The target was a helix-turn-helix domain protein from Clostridium.

Target sequence: MIKERLNELPPLITVKEMAQVLRIERSTANEIIYRENFTIIMLKSRRTRIIKEELINWLENNTAKYKFNG

Starting minibinder sequence: SSEEEIEEKMLKMARLILEASKGIPRYSKERVVEPIGGGVPLIVNKNRYNALMNDKEFRKEFLKLKEEVKEILKKQ

Computed backbone of the complex, before any changes:
Amino acid sequence: MIKERLNELPPLITVKEMAQVLRIERSTANEIIYRENFTIIMLKSRRTRIIKEELINWLENNTAKYKFNG
Amino acid sequence: SSEEEIEEKMLKMARLILEASKGIPRYSKERVVEPIGGGVPLIVNKNRYNALMNDKEFRKEFLKLKEEVKEILKKQ
């Protein structure tokens, strides 16, 4: 389910896209990004991008904690 | 477009970080801010950044991509 939604996304994703895939608030997604030290790419106008592959790896290691069984 | 080219190269740089740091957990809270130029920073876990920069071949390719992005940003 989550893996299928992630497959549809580009290799660099926005915080909004992360939040939508995980079905969480954007503020929660931001907290995860900073707490878990995700790689952050800040484009012009402070549009944050993260690496989809990094999110996938993190989900595989943390599915029980956030109820995102894949 | 130059914006698409920048994003492609930034992705390649990010993938080098992931490859160089495979199997290294993100225990450290420390971050490295890599200024690429033109206000396009890359923010990376310190342990993973060090893994990249301590490997001669990964470092060389990363720095090459960084210079390529920097040159594209100068032309904007």

All structures and binding effects described here were predicted by computation, and none was measured.

## Mutant 1: Arg31Gln

Arg31, in the binder's first strand, hydrogen-bonded to target Asn37 and the backbone of Ile33 and Tyr34, and lay against Tyr34 and Asn37. With Arg31Gln, predicted affinity was about the same, and the starting design remained the incumbent. The glutamine only grazed the target, while binder Asn45 gained contact with target Asn37, suggesting that the arginine's bonds were dispensable.

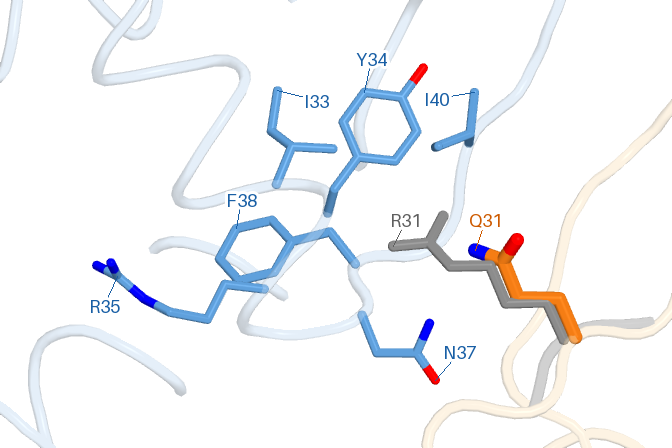
Arg31Gln, with the old side chain in gray, the new one in orange, and target residues including Ile33, Tyr34 and Asn37 in blue. Here and below, any dashes link polar atoms that lie close in one sampled model; only those that persist from model to model count as bonds in the text.

## Mutant 2: Gly38Asn

Gly38Asn added a side chain at a binder loop position with no stable target contact. The modelled interaction was essentially unchanged, and the swap was dropped. Asparagine merely brushed target Lys44, probably too lightly to matter.

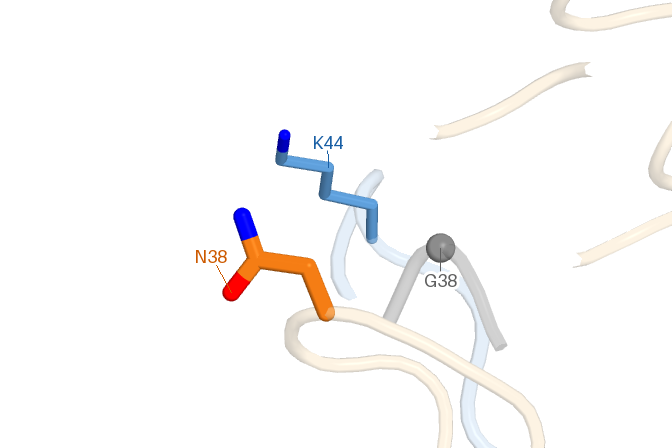
Gly38Asn beside target Lys44.

## Mutant 3: Pro35Glu+Pro41Glu

This mutant replaced a proline in each binder strand. Pro35 had no lasting target contact, whereas Pro41 rested against target Met42 and shared a backbone hydrogen bond with it. The mutant was predicted to bind far better and became the incumbent.

Glu35 likewise made no steady contact, and Glu41 kept only the backbone bond. Packing was also lost between binder Leu18 and target Glu53, and between binder Leu42 and target Ile41, so the contacts did not explain the gain. Proline lacks an amide hydrogen and fits poorly in most strands, so its removal may have improved the binder's sheet, though neither swap could be credited alone.

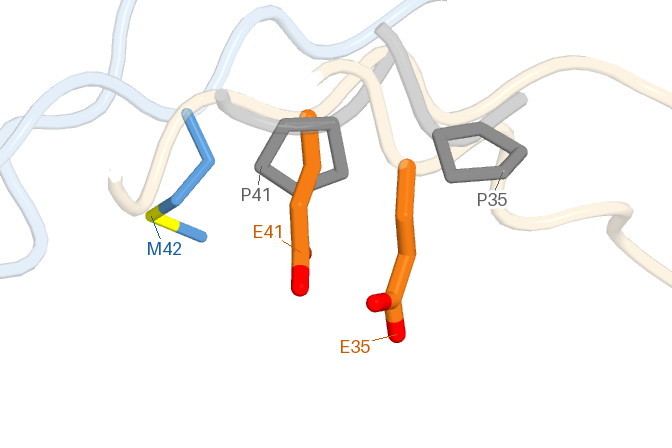
Pro35Glu+Pro41Glu, shown with target Met42.

## Mutant 4: Glu7Leu+Leu73Pro

Glu7, in the binder's first helix, lay against target Leu43 and formed a salt bridge with target Arg49; Leu73, in the third helix, skimmed target Lys44. Predicted affinity was lower for Glu7Leu+Leu73Pro, and the incumbent stood. Leu7 touched both of the glutamate's partners but could not pair charges, and Pro73 had no stable contact. The lost salt bridge, a proline in a helix, or both probably outweighed gains that included a backbone bond from binder Gly39 to target Lys44.

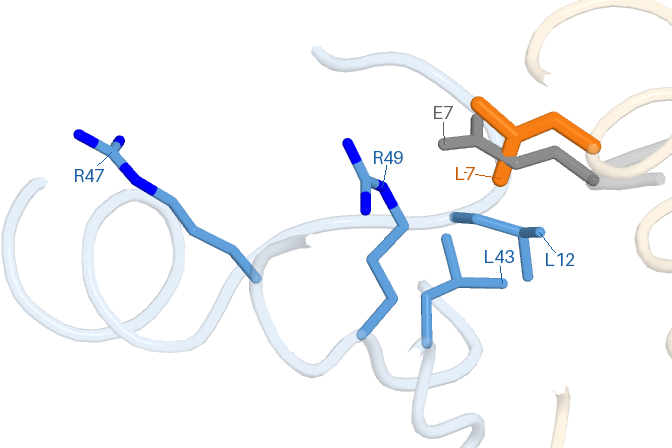
Glu7Leu among target Leu12, Leu43, Arg47 and Arg49.

## Mutant 5: Met10Asn+Met13Ile

Both swaps fell in the binder's first helix, where Met10 sat against target Ile41 and Met13 had no regular target partner. The mutant was far inferior by the score and was discarded. It could not be placed reliably on the target, leaving its contacts unknown. Polar asparagine plausibly suited the hydrophobic isoleucine poorly, although the β-branched Ile13 could also have disturbed the helix.

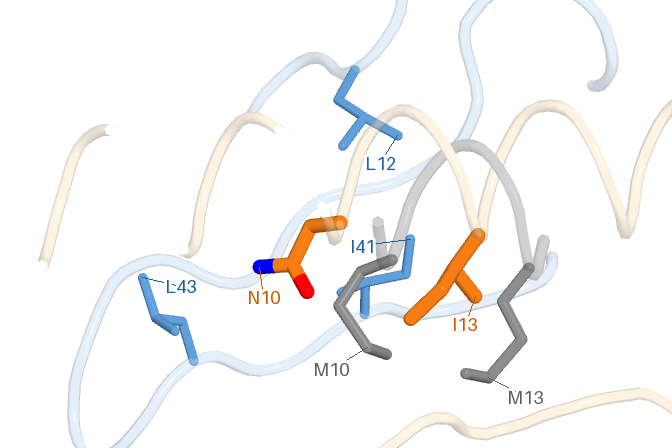
Met10Asn+Met13Ile with target Leu12, Ile41 and Leu43.

## Mutant 6: Glu3Leu+Gly39Ala

Binder Glu3 made glancing contact with target Arg47, as did the binder's loop residue Gly39 with target Met42, Leu43 and Lys44. With Glu3Leu+Gly39Ala the modelled interaction got much weaker, and neither swap was kept. No trustworthy bound arrangement emerged. The loop may have needed a backbone shape open only to glycine, but the two swaps were not separated.

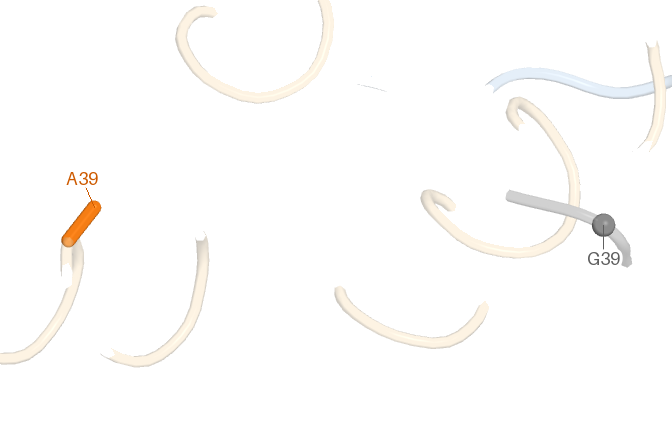
Gly39Ala, with the mutant superimposed on the earlier design's pose.

## Mutant 7: Ala14Ile

Ala14Ile enlarged a residue of the binder's first helix that nestled against target Ile51. Predicted affinity was far lower, so alanine stayed. The isoleucine reached both Ile41 and Ile51 of the target, but binder Leu18 lost its packing against Ile51. The site apparently had little spare room, and even hydrophobic bulk may have shifted the helix.

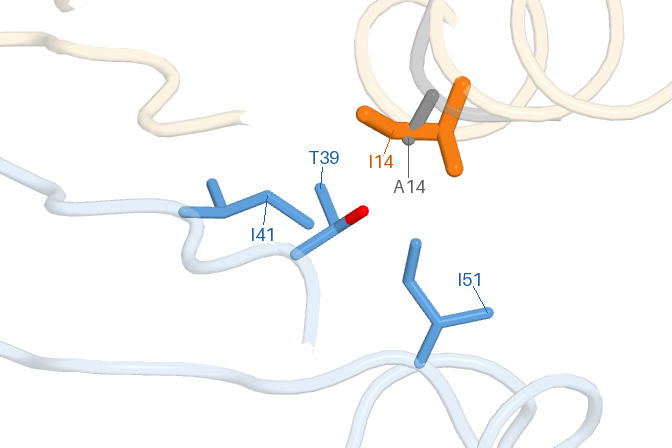
Ala14Ile with target Thr39, Ile41 and Ile51.

## Mutant 8: Glu3Ile+Leu18Ala

In the same binder helix, Glu3 lightly touched target Arg47, and Leu18 lay across target Ile51 and Glu54. Glu3Ile+Leu18Ala was predicted to bind worse and was set aside. Ile3 remained in marginal contact with the arginine, while Ala18 scarcely reached target Ile51. Lost leucine packing seemed the likelier cause, although it was not tested alone.

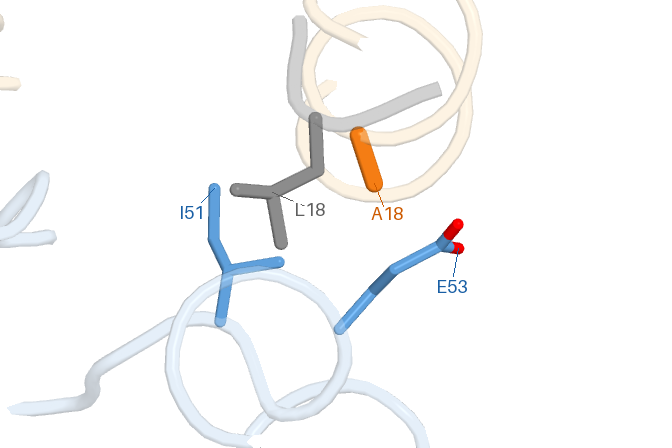
Leu18Ala near target Ile51 and Glu53, with the old binder superimposed on the new pose.

## Mutant 9: Arg31Val+Ile43Ala

Binder Arg31 now leaned on target Tyr34, and Ile43, in the binder's second strand, met target Ile40 through both packing and a backbone hydrogen bond. Arg31Val+Ile43Ala proved inferior by the score, leaving the incumbent in place. Val31 only grazed target Asn37, and Ala43 kept the bond without the packing. Binder Glu41 and Leu42 gained some contact with the target strand. Since position 31 had already tolerated glutamine, the shortened side chain at 43 was the more probable cause.

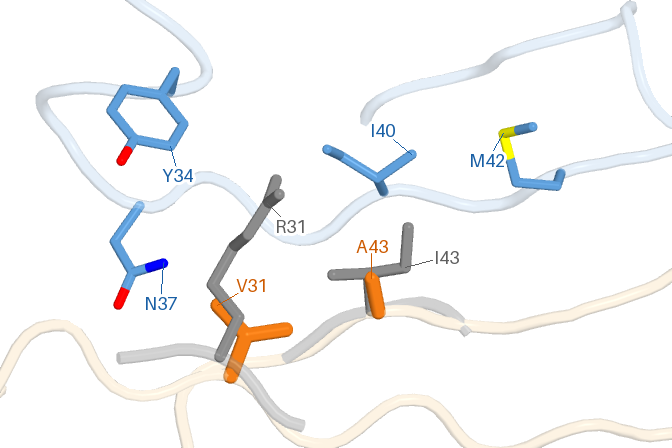
Arg31Val+Ile43Ala with target Tyr34, Asn37, Ile40 and Met42.

## Mutant 10: Glu41Trp

Glu41Trp put a large aromatic residue where the binder's glutamate made only a backbone bond to target Met42. Predicted affinity hardly moved, and glutamate was retained. Tryptophan preserved that bond without packing against the methionine, so its ring apparently added little. New contacts from binder Gly39 and Val40 to target Lys44 and Leu43, respectively, brought no clear benefit.

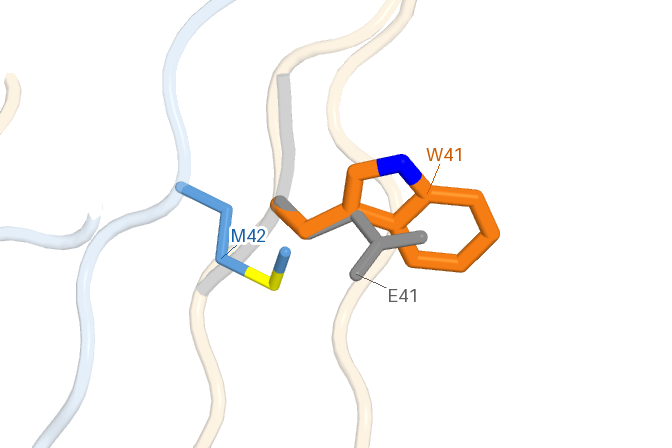
Glu41Trp beside target Met42.

## Mutant 11: Glu41Tyr

Glu41Tyr placed another aromatic residue at the same binder position, where glutamate was bonded to the backbone of target Met42. The modelled interaction got stronger, and this mutant became the incumbent, carrying Glu35 with it.

Tyrosine kept the bond and also packed against the methionine. Elsewhere, binder Arg15 gained a salt bridge with target Glu53, while binder Leu18 lost its packing on target Ile51. Aromatic rings often associate favorably with methionine, and tyrosine may have fitted where tryptophan did not, restoring the original proline's contact without its backbone constraints.

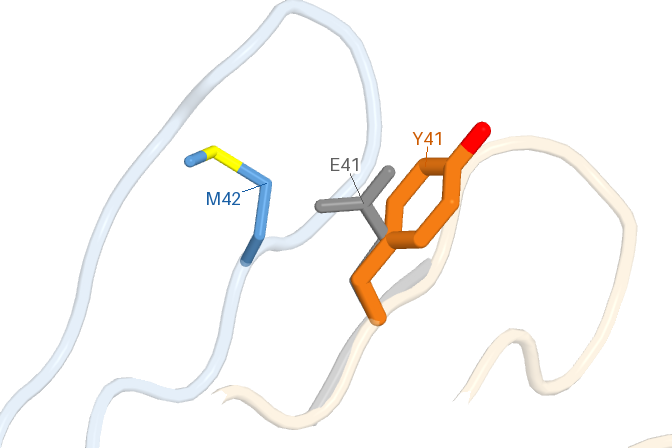
Glu41Tyr beside target Met42.

## Mutant 12: Met10Leu+Leu42Ala

Binder Met10 pressed against target Ile41, while binder Leu42 loosely bordered target Thr39, Ile40 and Ile41. Met10Leu+Leu42Ala was predicted to bind far worse and was rejected. Both new side chains made only faint contact. Despite gains elsewhere, binder Glu7 lost its packing against target Leu43, and binder Lys29 and Gln76 lost hydrogen bonds to target Asn37 and Lys44, respectively. Leucine may have lacked methionine's reach, or alanine may have left a cavity beside the interface.

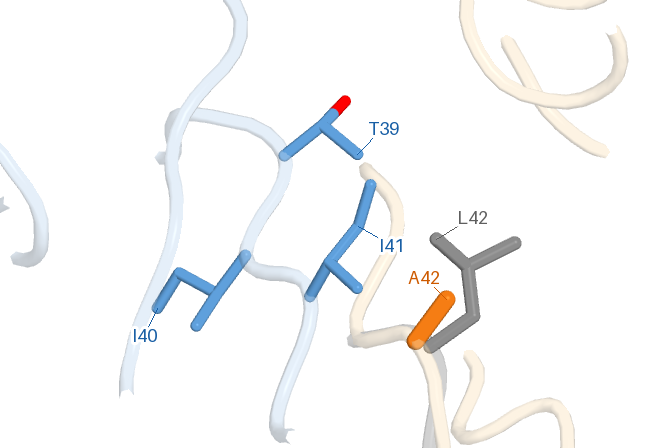
Leu42Ala with target Thr39, Ile40 and Ile41.

## Mutant 13: Arg31Val+Ile43Met

In this incumbent, binder Arg31 touched target Tyr34 and Asn37, and binder Ile43 retained its packing and backbone bond with target Ile40. Arg31Val+Ile43Met was about level by the score and was not adopted. Val31 again just reached target Asn37, but Met43 preserved both of the isoleucine's interactions. The contrast with Arg31Val+Ile43Ala, though made on a different incumbent, suggested that position 43 needed a sizeable hydrophobic side chain.

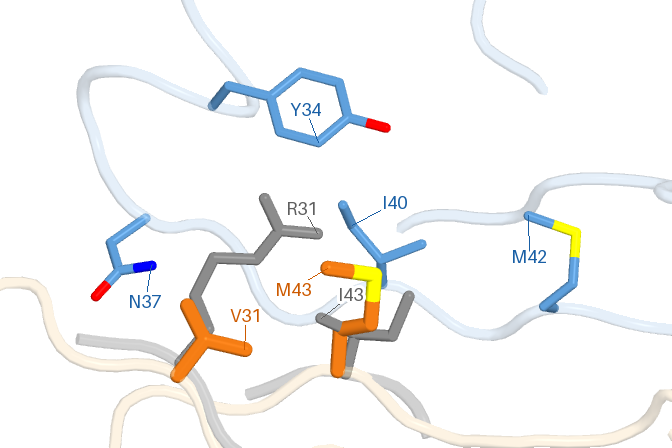
Arg31Val+Ile43Met with target Tyr34, Asn37, Ile40 and Met42.

## Mutant 14: Glu3Leu+Asn45Tyr

Binder Glu3 by now formed a salt bridge with target Arg47, and binder Asn45, in the second strand, rested on target Asn37. Glu3Leu+Asn45Tyr gave lower predicted affinity, so the incumbent held. Leu3 only brushed target Leu43 and Arg47. Tyr45 still contacted target Asn37, but binder Lys29 lost its backbone bond to that residue. Either lost polar interaction could have accounted for the decline.

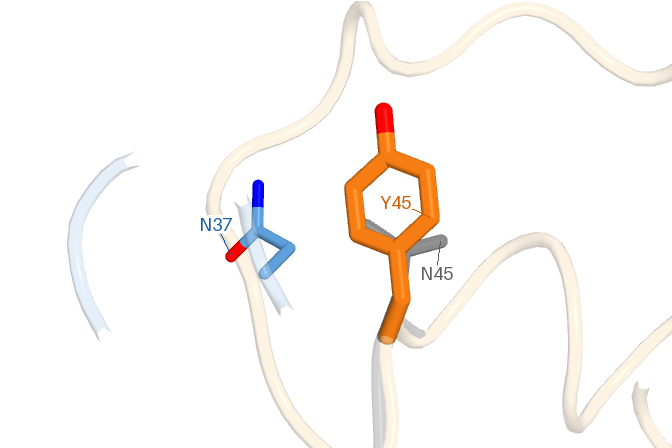
Asn45Tyr beside target Asn37.

## Mutant 15: Arg26Tyr

Arg26Tyr altered a binder loop residue that hydrogen-bonded to the backbone of target Glu36. The mutant was predicted to bind about equally well, and arginine stayed. Tyrosine instead bonded to the backbone of target Asn37 and lay against that residue, apparently an even exchange.

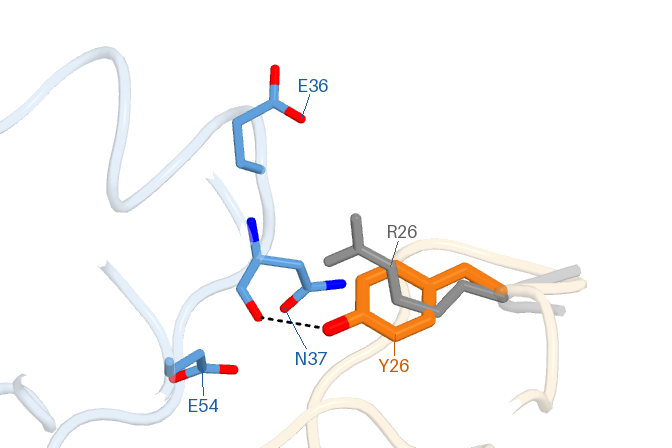
Arg26Tyr with target Glu36, Asn37 and Glu54.

## Mutant 16: Gly38Asn

Gly38Asn recurred on the current incumbent, whose glycine lightly touched target Lys44. The modelled interaction held steady, and the swap was not carried forward. Asparagine made the same marginal contact, consistent with a position at the rim of the interface.

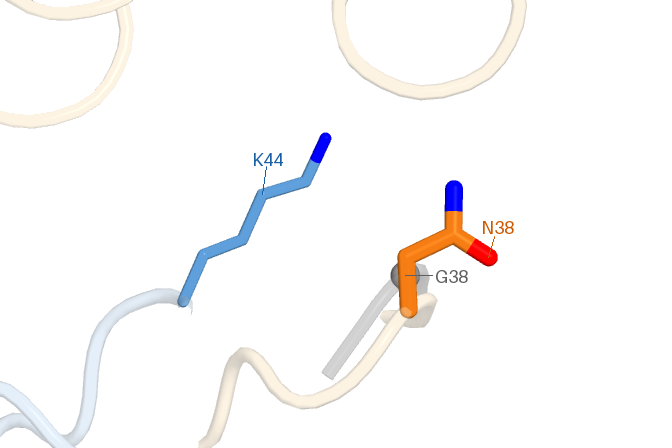
Gly38Asn with target Lys44.

## What the predictions favored

The best design was mutant 11, which differed from the start by Pro35Glu+Pro41Tyr and was predicted to bind far better, with a confidently modelled interface.

Final sequence: SSEEEIEEKMLKMARLILEASKGIPRYSKERVVEEIGGGVYLIVNKNRYNALMNDKEFRKEFLKLKEEVKEILKKQ

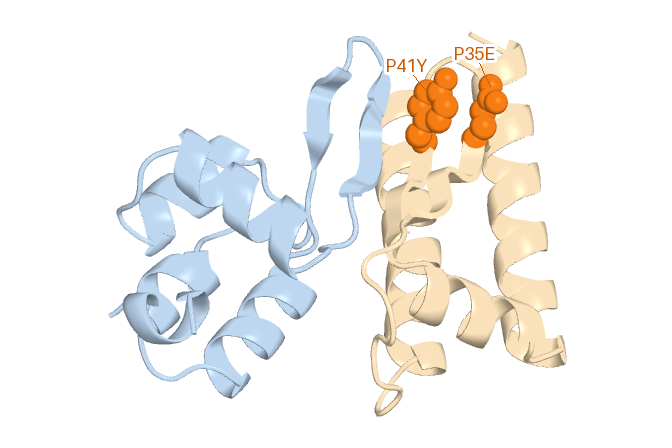
The final complex, with the target in pale blue, the binder in pale orange, and side chains that differ from the start as orange spheres.

The predictions favored a binder strand paired with the target's backbone at Ile40 and Met42. Tyrosine did best at binder position 41, and isoleucine or methionine served at 43, where alanine appeared too small. Replacing the strand prolines at 35 and 41 together gave the largest predicted gain.

They also favored a helix fitted closely over target Ile41 and Ile51, with methionine at binder position 10, a small alanine at 14 and leucine at 18. Around this hydrophobic patch, binder Glu3, Glu7, Arg15 and Arg48 formed salt bridges with target Arg47, Arg49, Glu53 and Glu54, respectively. Binder positions 26, 31 and 38 tolerated the single swaps tried.

The clearest thing to avoid was a bulky residue such as isoleucine at binder position 14. On the less direct evidence of paired swaps, the predictions also disfavored replacing the binder's Met10 or Gly39, trimming Leu18, Leu42 or Ile43 to alanine, and exchanging Glu3 or Glu7 for hydrophobic residues.